# Side-chain replacements in an antibody Fv against a Campylobacteraceae cell division protein

A lone tyrosine, set among lysines and an arginine, marks one side of a largely helical site on the target, a cell division protein from Campylobacteraceae. Much of the remaining site is acidic.

Target sequence: MNQNEINDLMYEVSVLLEAVLYFAGVDKKYLRKAAEVYVEMIDEALDDKDLKGVDEVIEVVKFLKADHPEFFKK

Starting antibody Fv: VH: QVQLQESGPGLVKPSQTLSLTCSFSGFSSDPDKRVFGWIRQPSGKGLEWLAHIRHKDKKLYNPSLKSRLTISKDTSKNQVSLKITSVTAADTAVYFCAHLKQGGYYPDYWGQGTLVTVSS VL: DIQMTQSTSSLSASVGDRVTITCRASQSINLDLNWYQQKPGKAVKLLIYYAEGLQSGVPSRFSGSGSGTDYTLTISSLQQEDFATYFCQQSINGRITFGQGTKLEIK

Residues are numbered sequentially along each chain, without an antibody numbering scheme. All structures and effects described here are computed predictions, and real binding may differ.

Round 1. Heavy-chain H55F replaces a CDR-H2 histidine that rests against target Glu44 and Asp47 and hydrogen-bonds to the latter. The change is computed to be favorable and enters the running best. Phenylalanine covers both residues plus target Asp43, while heavy-chain Lys33 gains a hydrogen bond to the Glu44 backbone. Broader packing probably helps outweigh the histidine's lost bond.

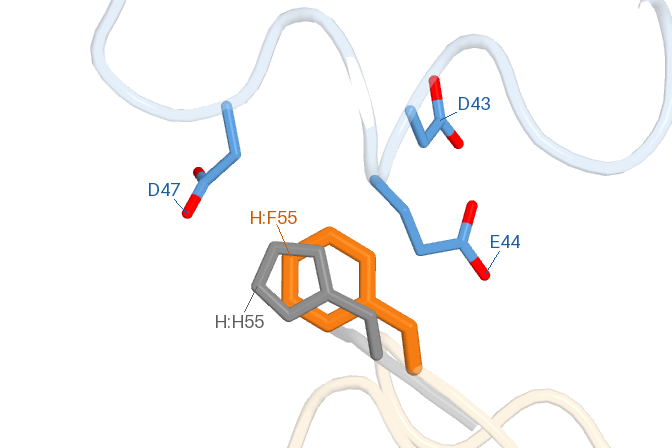
Heavy-chain H55F is shown with the old side chain in gray, the new in orange, and target Asp43, Glu44 and Asp47 in blue. Dashes in these pictures mark polar contacts in a single prediction; a bond that most other predictions lack is treated as absent in the text.

Round 2. Light-chain Y50D alters a CDR-L2 tyrosine that lies against target Tyr30, Lys33, Glu70 and Phe71, its backbone hydrogen-bonded to Tyr30. The computed effect is unfavorable. Aspartate keeps the backbone bond and forms a salt bridge with target Lys33, but sits near the similarly charged Glu70. Repulsion and lost ring packing likely cost more than the bridge returns.

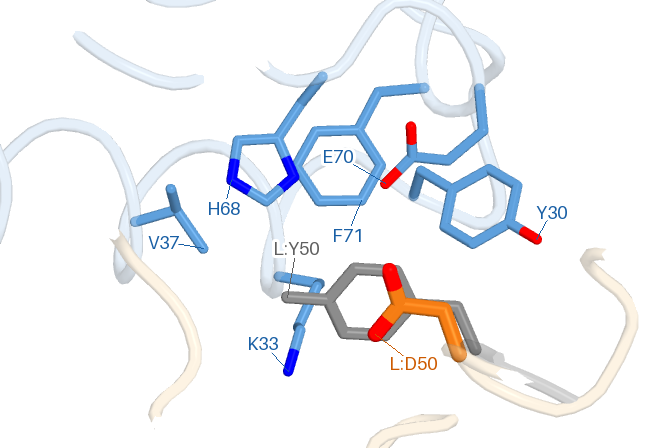
Light-chain Y50D appears with target Tyr30, Lys33, Glu70 and Phe71.

Round 3. Light-chain Y50R exchanges the same ring, with its contacts to target Tyr30, Lys33, Glu70 and Phe71, for arginine. This is computed to be strongly unfavorable. No reliable pose emerges, so contacts cannot explain the loss, though a flexible cation may be a poor substitute for an aromatic ring.

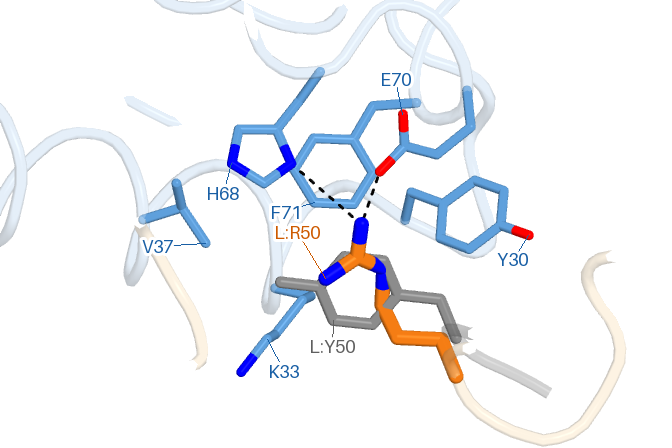
Target Tyr30, Lys33, Glu70 and Phe71 are drawn around light-chain Y50R.

Round 4. Light-chain Y50E puts glutamate where that tyrosine meets target Tyr30, Lys33, Glu70 and Phe71. The prediction is unfavorable, and tyrosine stays. Glutamate retains the backbone bond and reaches Phe71, but brings negative charge close to Glu70. Together, the charged replacements suggest that this position depends on broad, uncharged packing.

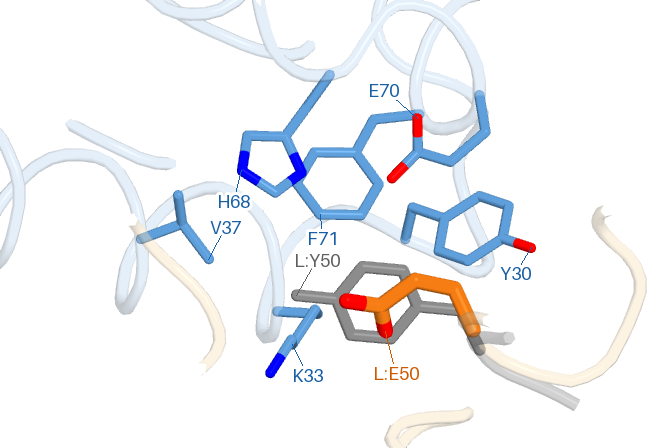
Light-chain Y50E is seen beside target Tyr30, Lys33, Glu70 and Phe71.

Round 5. Heavy-chain R54N replaces the CDR-H2 arginine that forms salt bridges with target Glu40 and Glu44. It is computed to be highly unfavorable. The complex cannot be modelled with confidence, but a short, neutral asparagine presumably lacks the reach and charge to engage these carboxylates.

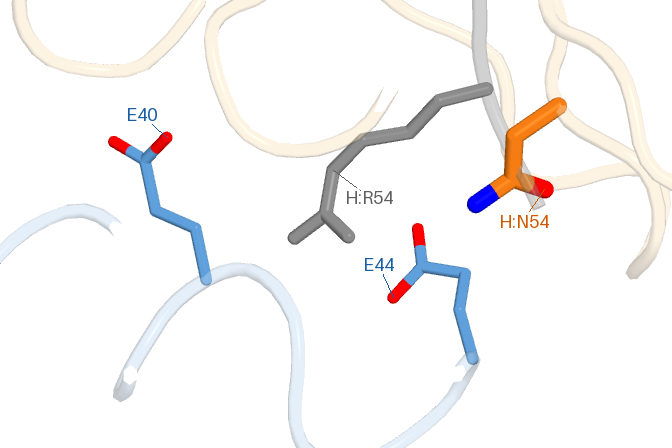
Heavy-chain R54N is shown with target Glu40 and Glu44.

Round 6. Heavy-chain G103S adds a small side chain to a CDR-H3 glycine that only grazes target Val37, Glu40 and Met41. The computed result is strongly unfavorable, with no dependable pose. There may be no room for serine, or the loop may need a backbone conformation that glycine adopts most easily.

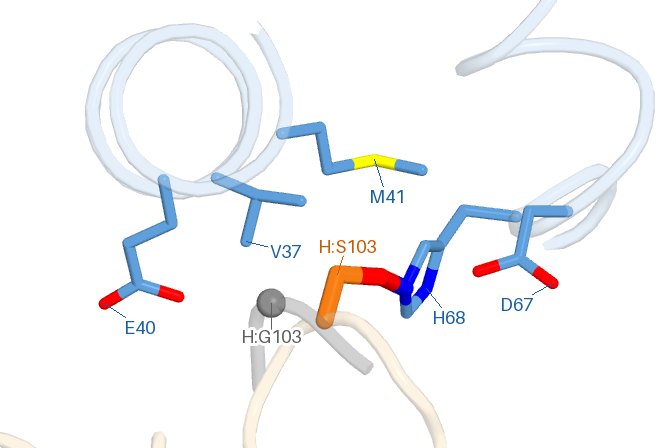
Heavy-chain G103S appears near target Val37, Glu40 and Met41.

Round 7. Heavy-chain R54I substitutes a branched hydrocarbon for the arginine paired with target Glu40 and Glu44. This is computed to be unfavorable. Isoleucine makes no lasting target contact, and heavy-chain Lys33 and Tyr105 lose hydrogen bonds, although heavy-chain Gln102 now touches Glu44. Lost charge pairing plausibly accounts for both replacements here, though why asparagine fares worse is unclear.

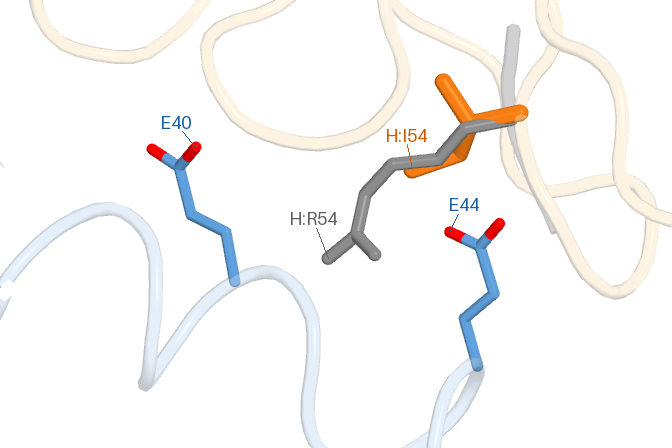
Target Glu40 and Glu44 are drawn beside heavy-chain R54I.

Round 8. Heavy-chain K101A shortens a CDR-H3 lysine that lies along target Asp67 and His68, holding Asp67 through a salt bridge and a hydrogen bond to its backbone. The replacement is computed to be very unfavorable. Alanine merely brushes His68, which suggests that the grip on Asp67 is an important anchor.

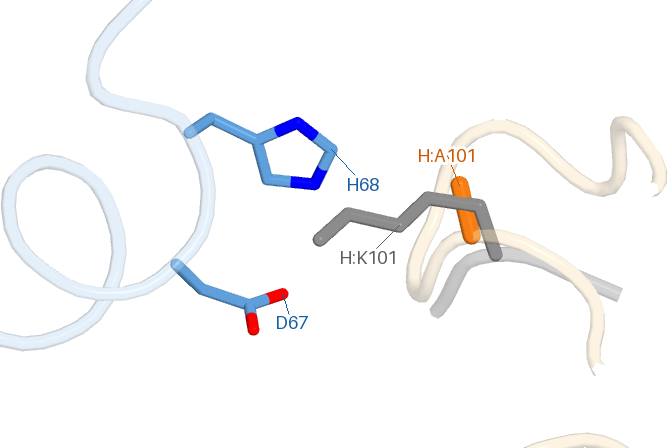
Heavy-chain K101A is shown with target Asp67 and His68.

Round 9. Heavy-chain G103I places a bulky side chain on the glycine that skims target Val37, Glu40 and Met41. The prediction is strongly unfavorable and yields no trustworthy pose. Since polar serine and nonpolar isoleucine both fare badly, the constraint probably lies in space or backbone shape.

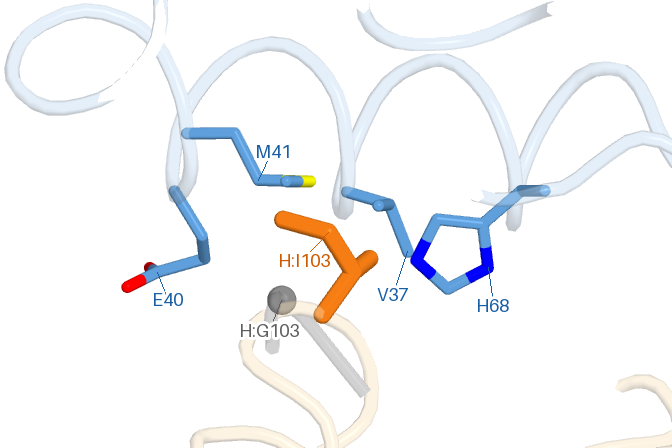
Heavy-chain G103I is laid onto the earlier design's pose, with target Val37, Glu40, Met41 and His68.

Round 10. Light-chain L31M changes a CDR-L1 leucine that sits against target Lys29 and Tyr30. Computed to be strongly favorable, it joins the running best. Methionine touches the same residues, while heavy-chain Arg54 gains a hydrogen bond to the target Glu40 backbone and the light-chain Asn93 backbone gains one to target Glu36. An unbranched side chain may let the interface settle better, though the local contacts do not explain so large a gain.

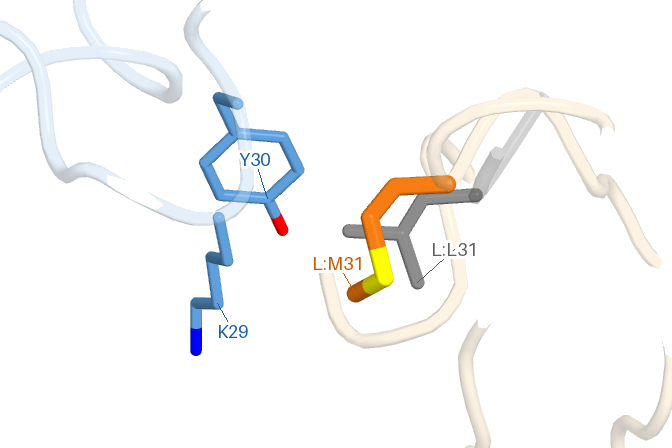
Light-chain L31M appears with target Lys29 and Tyr30.

Round 11. Heavy-chain Q102S trims a CDR-H3 glutamine that touches target Met41 and hydrogen-bonds through its backbone to target His68. The computed effect is about neutral, so glutamine remains. Serine loses the Met41 contact but keeps the backbone bond, implying that the longer side chain adds little.

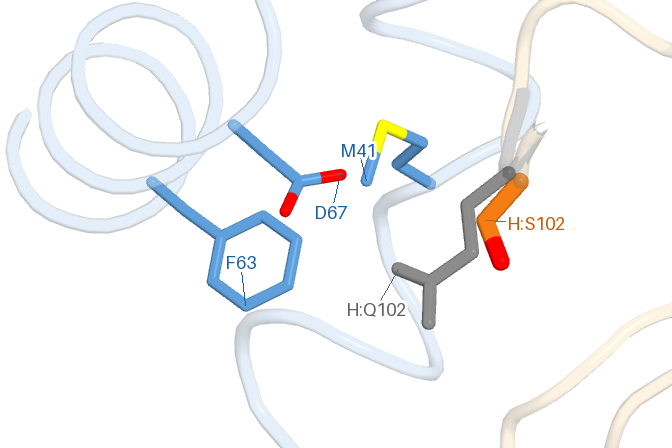
Heavy-chain Q102S is seen with target Met41, Phe63 and Asp67.

Round 12. Light-chain I92Q replaces a CDR-L3 isoleucine in marginal contact with target Lys33 and Glu36. The prediction hardly moves, and the running best stands. Glutamine hydrogen-bonds to that lysine, but the bond may do little more than replace bonds to water.

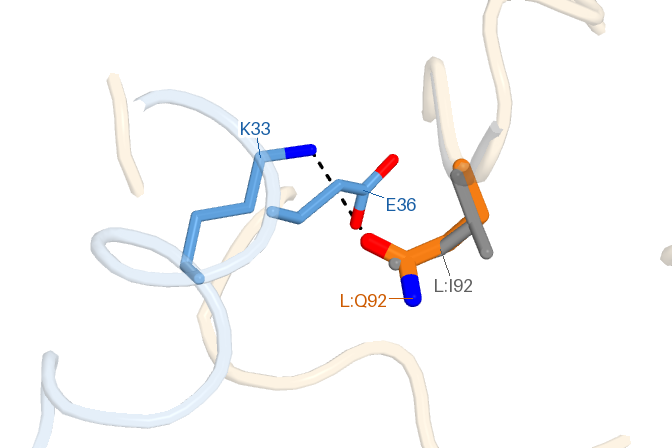
Target Lys33 and Glu36 are drawn beside light-chain I92Q.

Round 13. Light-chain G53H adds an imidazole ring at a CDR-L2 glycine with no consistent target contact. The replacement is computed to be favorable and is carried forward. Histidine hydrogen-bonds to target Tyr30 and to the backbone of target Glu70, against which it also rests. Light-chain Glu52 gains a bond to Tyr30 too. The benefit likely comes from extending the interface, despite heavy-chain Lys33 losing its packing against target Glu44.

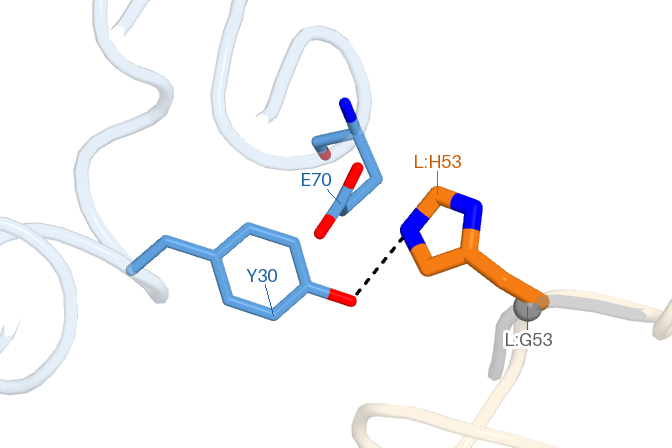
Light-chain G53H is shown with target Tyr30 and Glu70.

Round 14. Light-chain N30Y enlarges a CDR-L1 asparagine that leans on target Arg32. It is computed to make little difference and is not retained. Tyrosine meets the same arginine and finds no further partner, so its extra surface apparently goes unused.

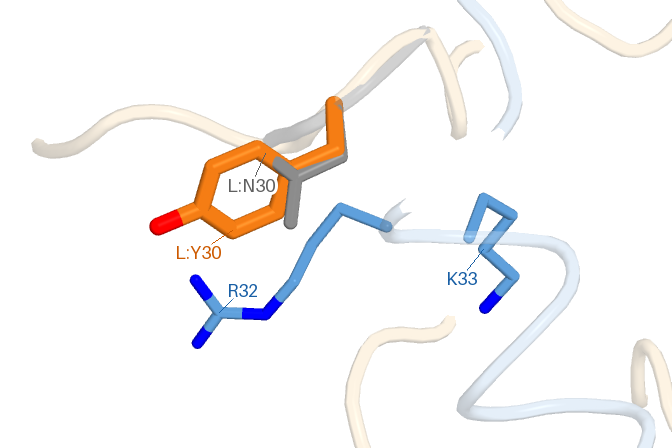
Light-chain N30Y appears near target Arg32 and Lys33.

Round 15. Heavy-chain F55E puts a carboxylate in place of the ring spanning target Asp43, Glu44 and Asp47. The computed outcome is unfavorable, and phenylalanine stays. Glutamate gives up that packing and lies near Glu44. Heavy-chain Arg54 loses its salt bridge to Glu44, and heavy-chain Lys33 its packing against Asp47. Charge repulsion probably unsettles this acidic patch, which accommodates histidine and phenylalanine.

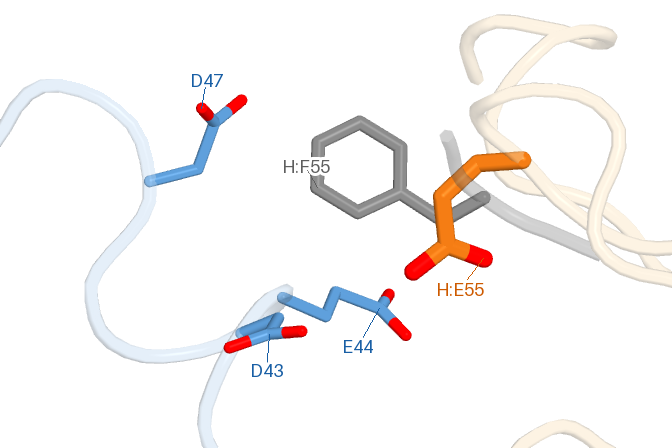
Heavy-chain F55E is seen with target Asp43, Glu44 and Asp47.

Round 16. Light-chain N30W exchanges the asparagine beside target Arg32 for tryptophan. This is computed to be roughly neutral, leaving the running best unchanged. The indole still contacts only Arg32. Elsewhere, target Glu40 trades its polar contacts with heavy-chain Arg54 and Tyr105 for a bond to the heavy-chain Gly104 backbone, and light-chain Asp32 nears the like charge of target Glu36. Added bulk again seems to offer no net gain.

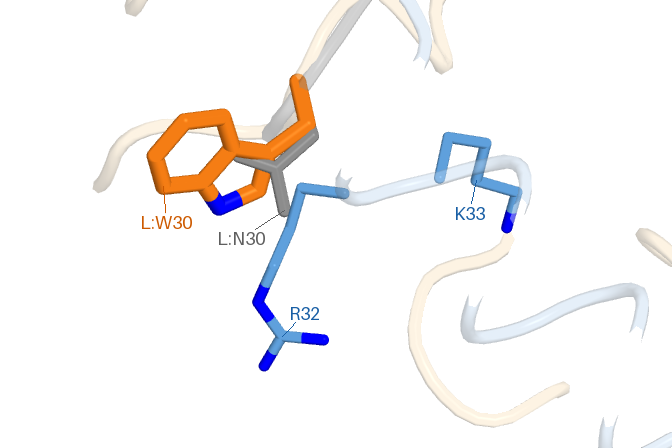
Target Arg32 and Lys33 are drawn beside light-chain N30W.

The best design overall combines heavy-chain H55F with light-chain L31M/G53H. It is computed to be far more favorable than the start, and its interface is predicted with confidence.

Final sequence: VH: QVQLQESGPGLVKPSQTLSLTCSFSGFSSDPDKRVFGWIRQPSGKGLEWLAHIRFKDKKLYNPSLKSRLTISKDTSKNQVSLKITSVTAADTAVYFCAHLKQGGYYPDYWGQGTLVTVSS VL: DIQMTQSTSSLSASVGDRVTITCRASQSINMDLNWYQQKPGKAVKLLIYYAEHLQSGVPSRFSGSGSGTDYTLTISSLQQEDFATYFCQQSINGRITFGQGTKLEIK

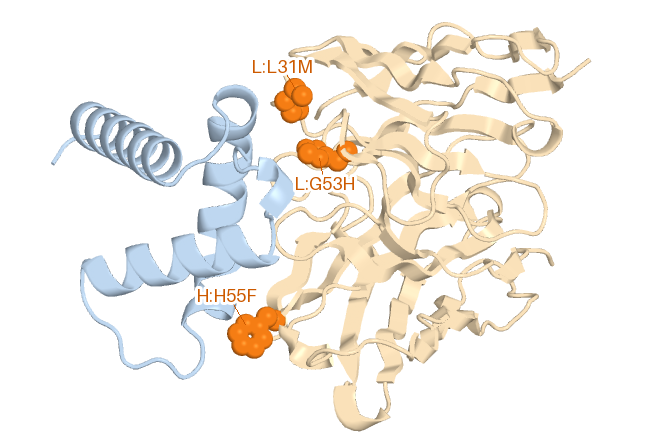
The whole final complex is shown with the target in pale blue, the binder in pale orange, and side chains that differ from the start as orange spheres.

Against this target, the predictions favor long, positive heavy-chain side chains facing the acidic surface: Arg54 for target Glu40 and Glu44, and Lys101 for target Asp67. They also favor phenylalanine at heavy-chain position 55, across target Asp43, Glu44 and Asp47, and glycine at heavy-chain position 103. Around target Tyr30, the preferred light-chain residues are flexible, nonpolar Met31, aromatic Tyr50 and hydrogen-bonding His53. Heavy-chain position 102 and light-chain positions 30 and 92 tolerate the replacements tried without benefiting. The predictions argue against removing the charge of heavy-chain Arg54 or Lys101, adding a side chain to heavy-chain Gly103, placing an acid at heavy-chain position 55, or exchanging light-chain Tyr50 for a residue of either charge.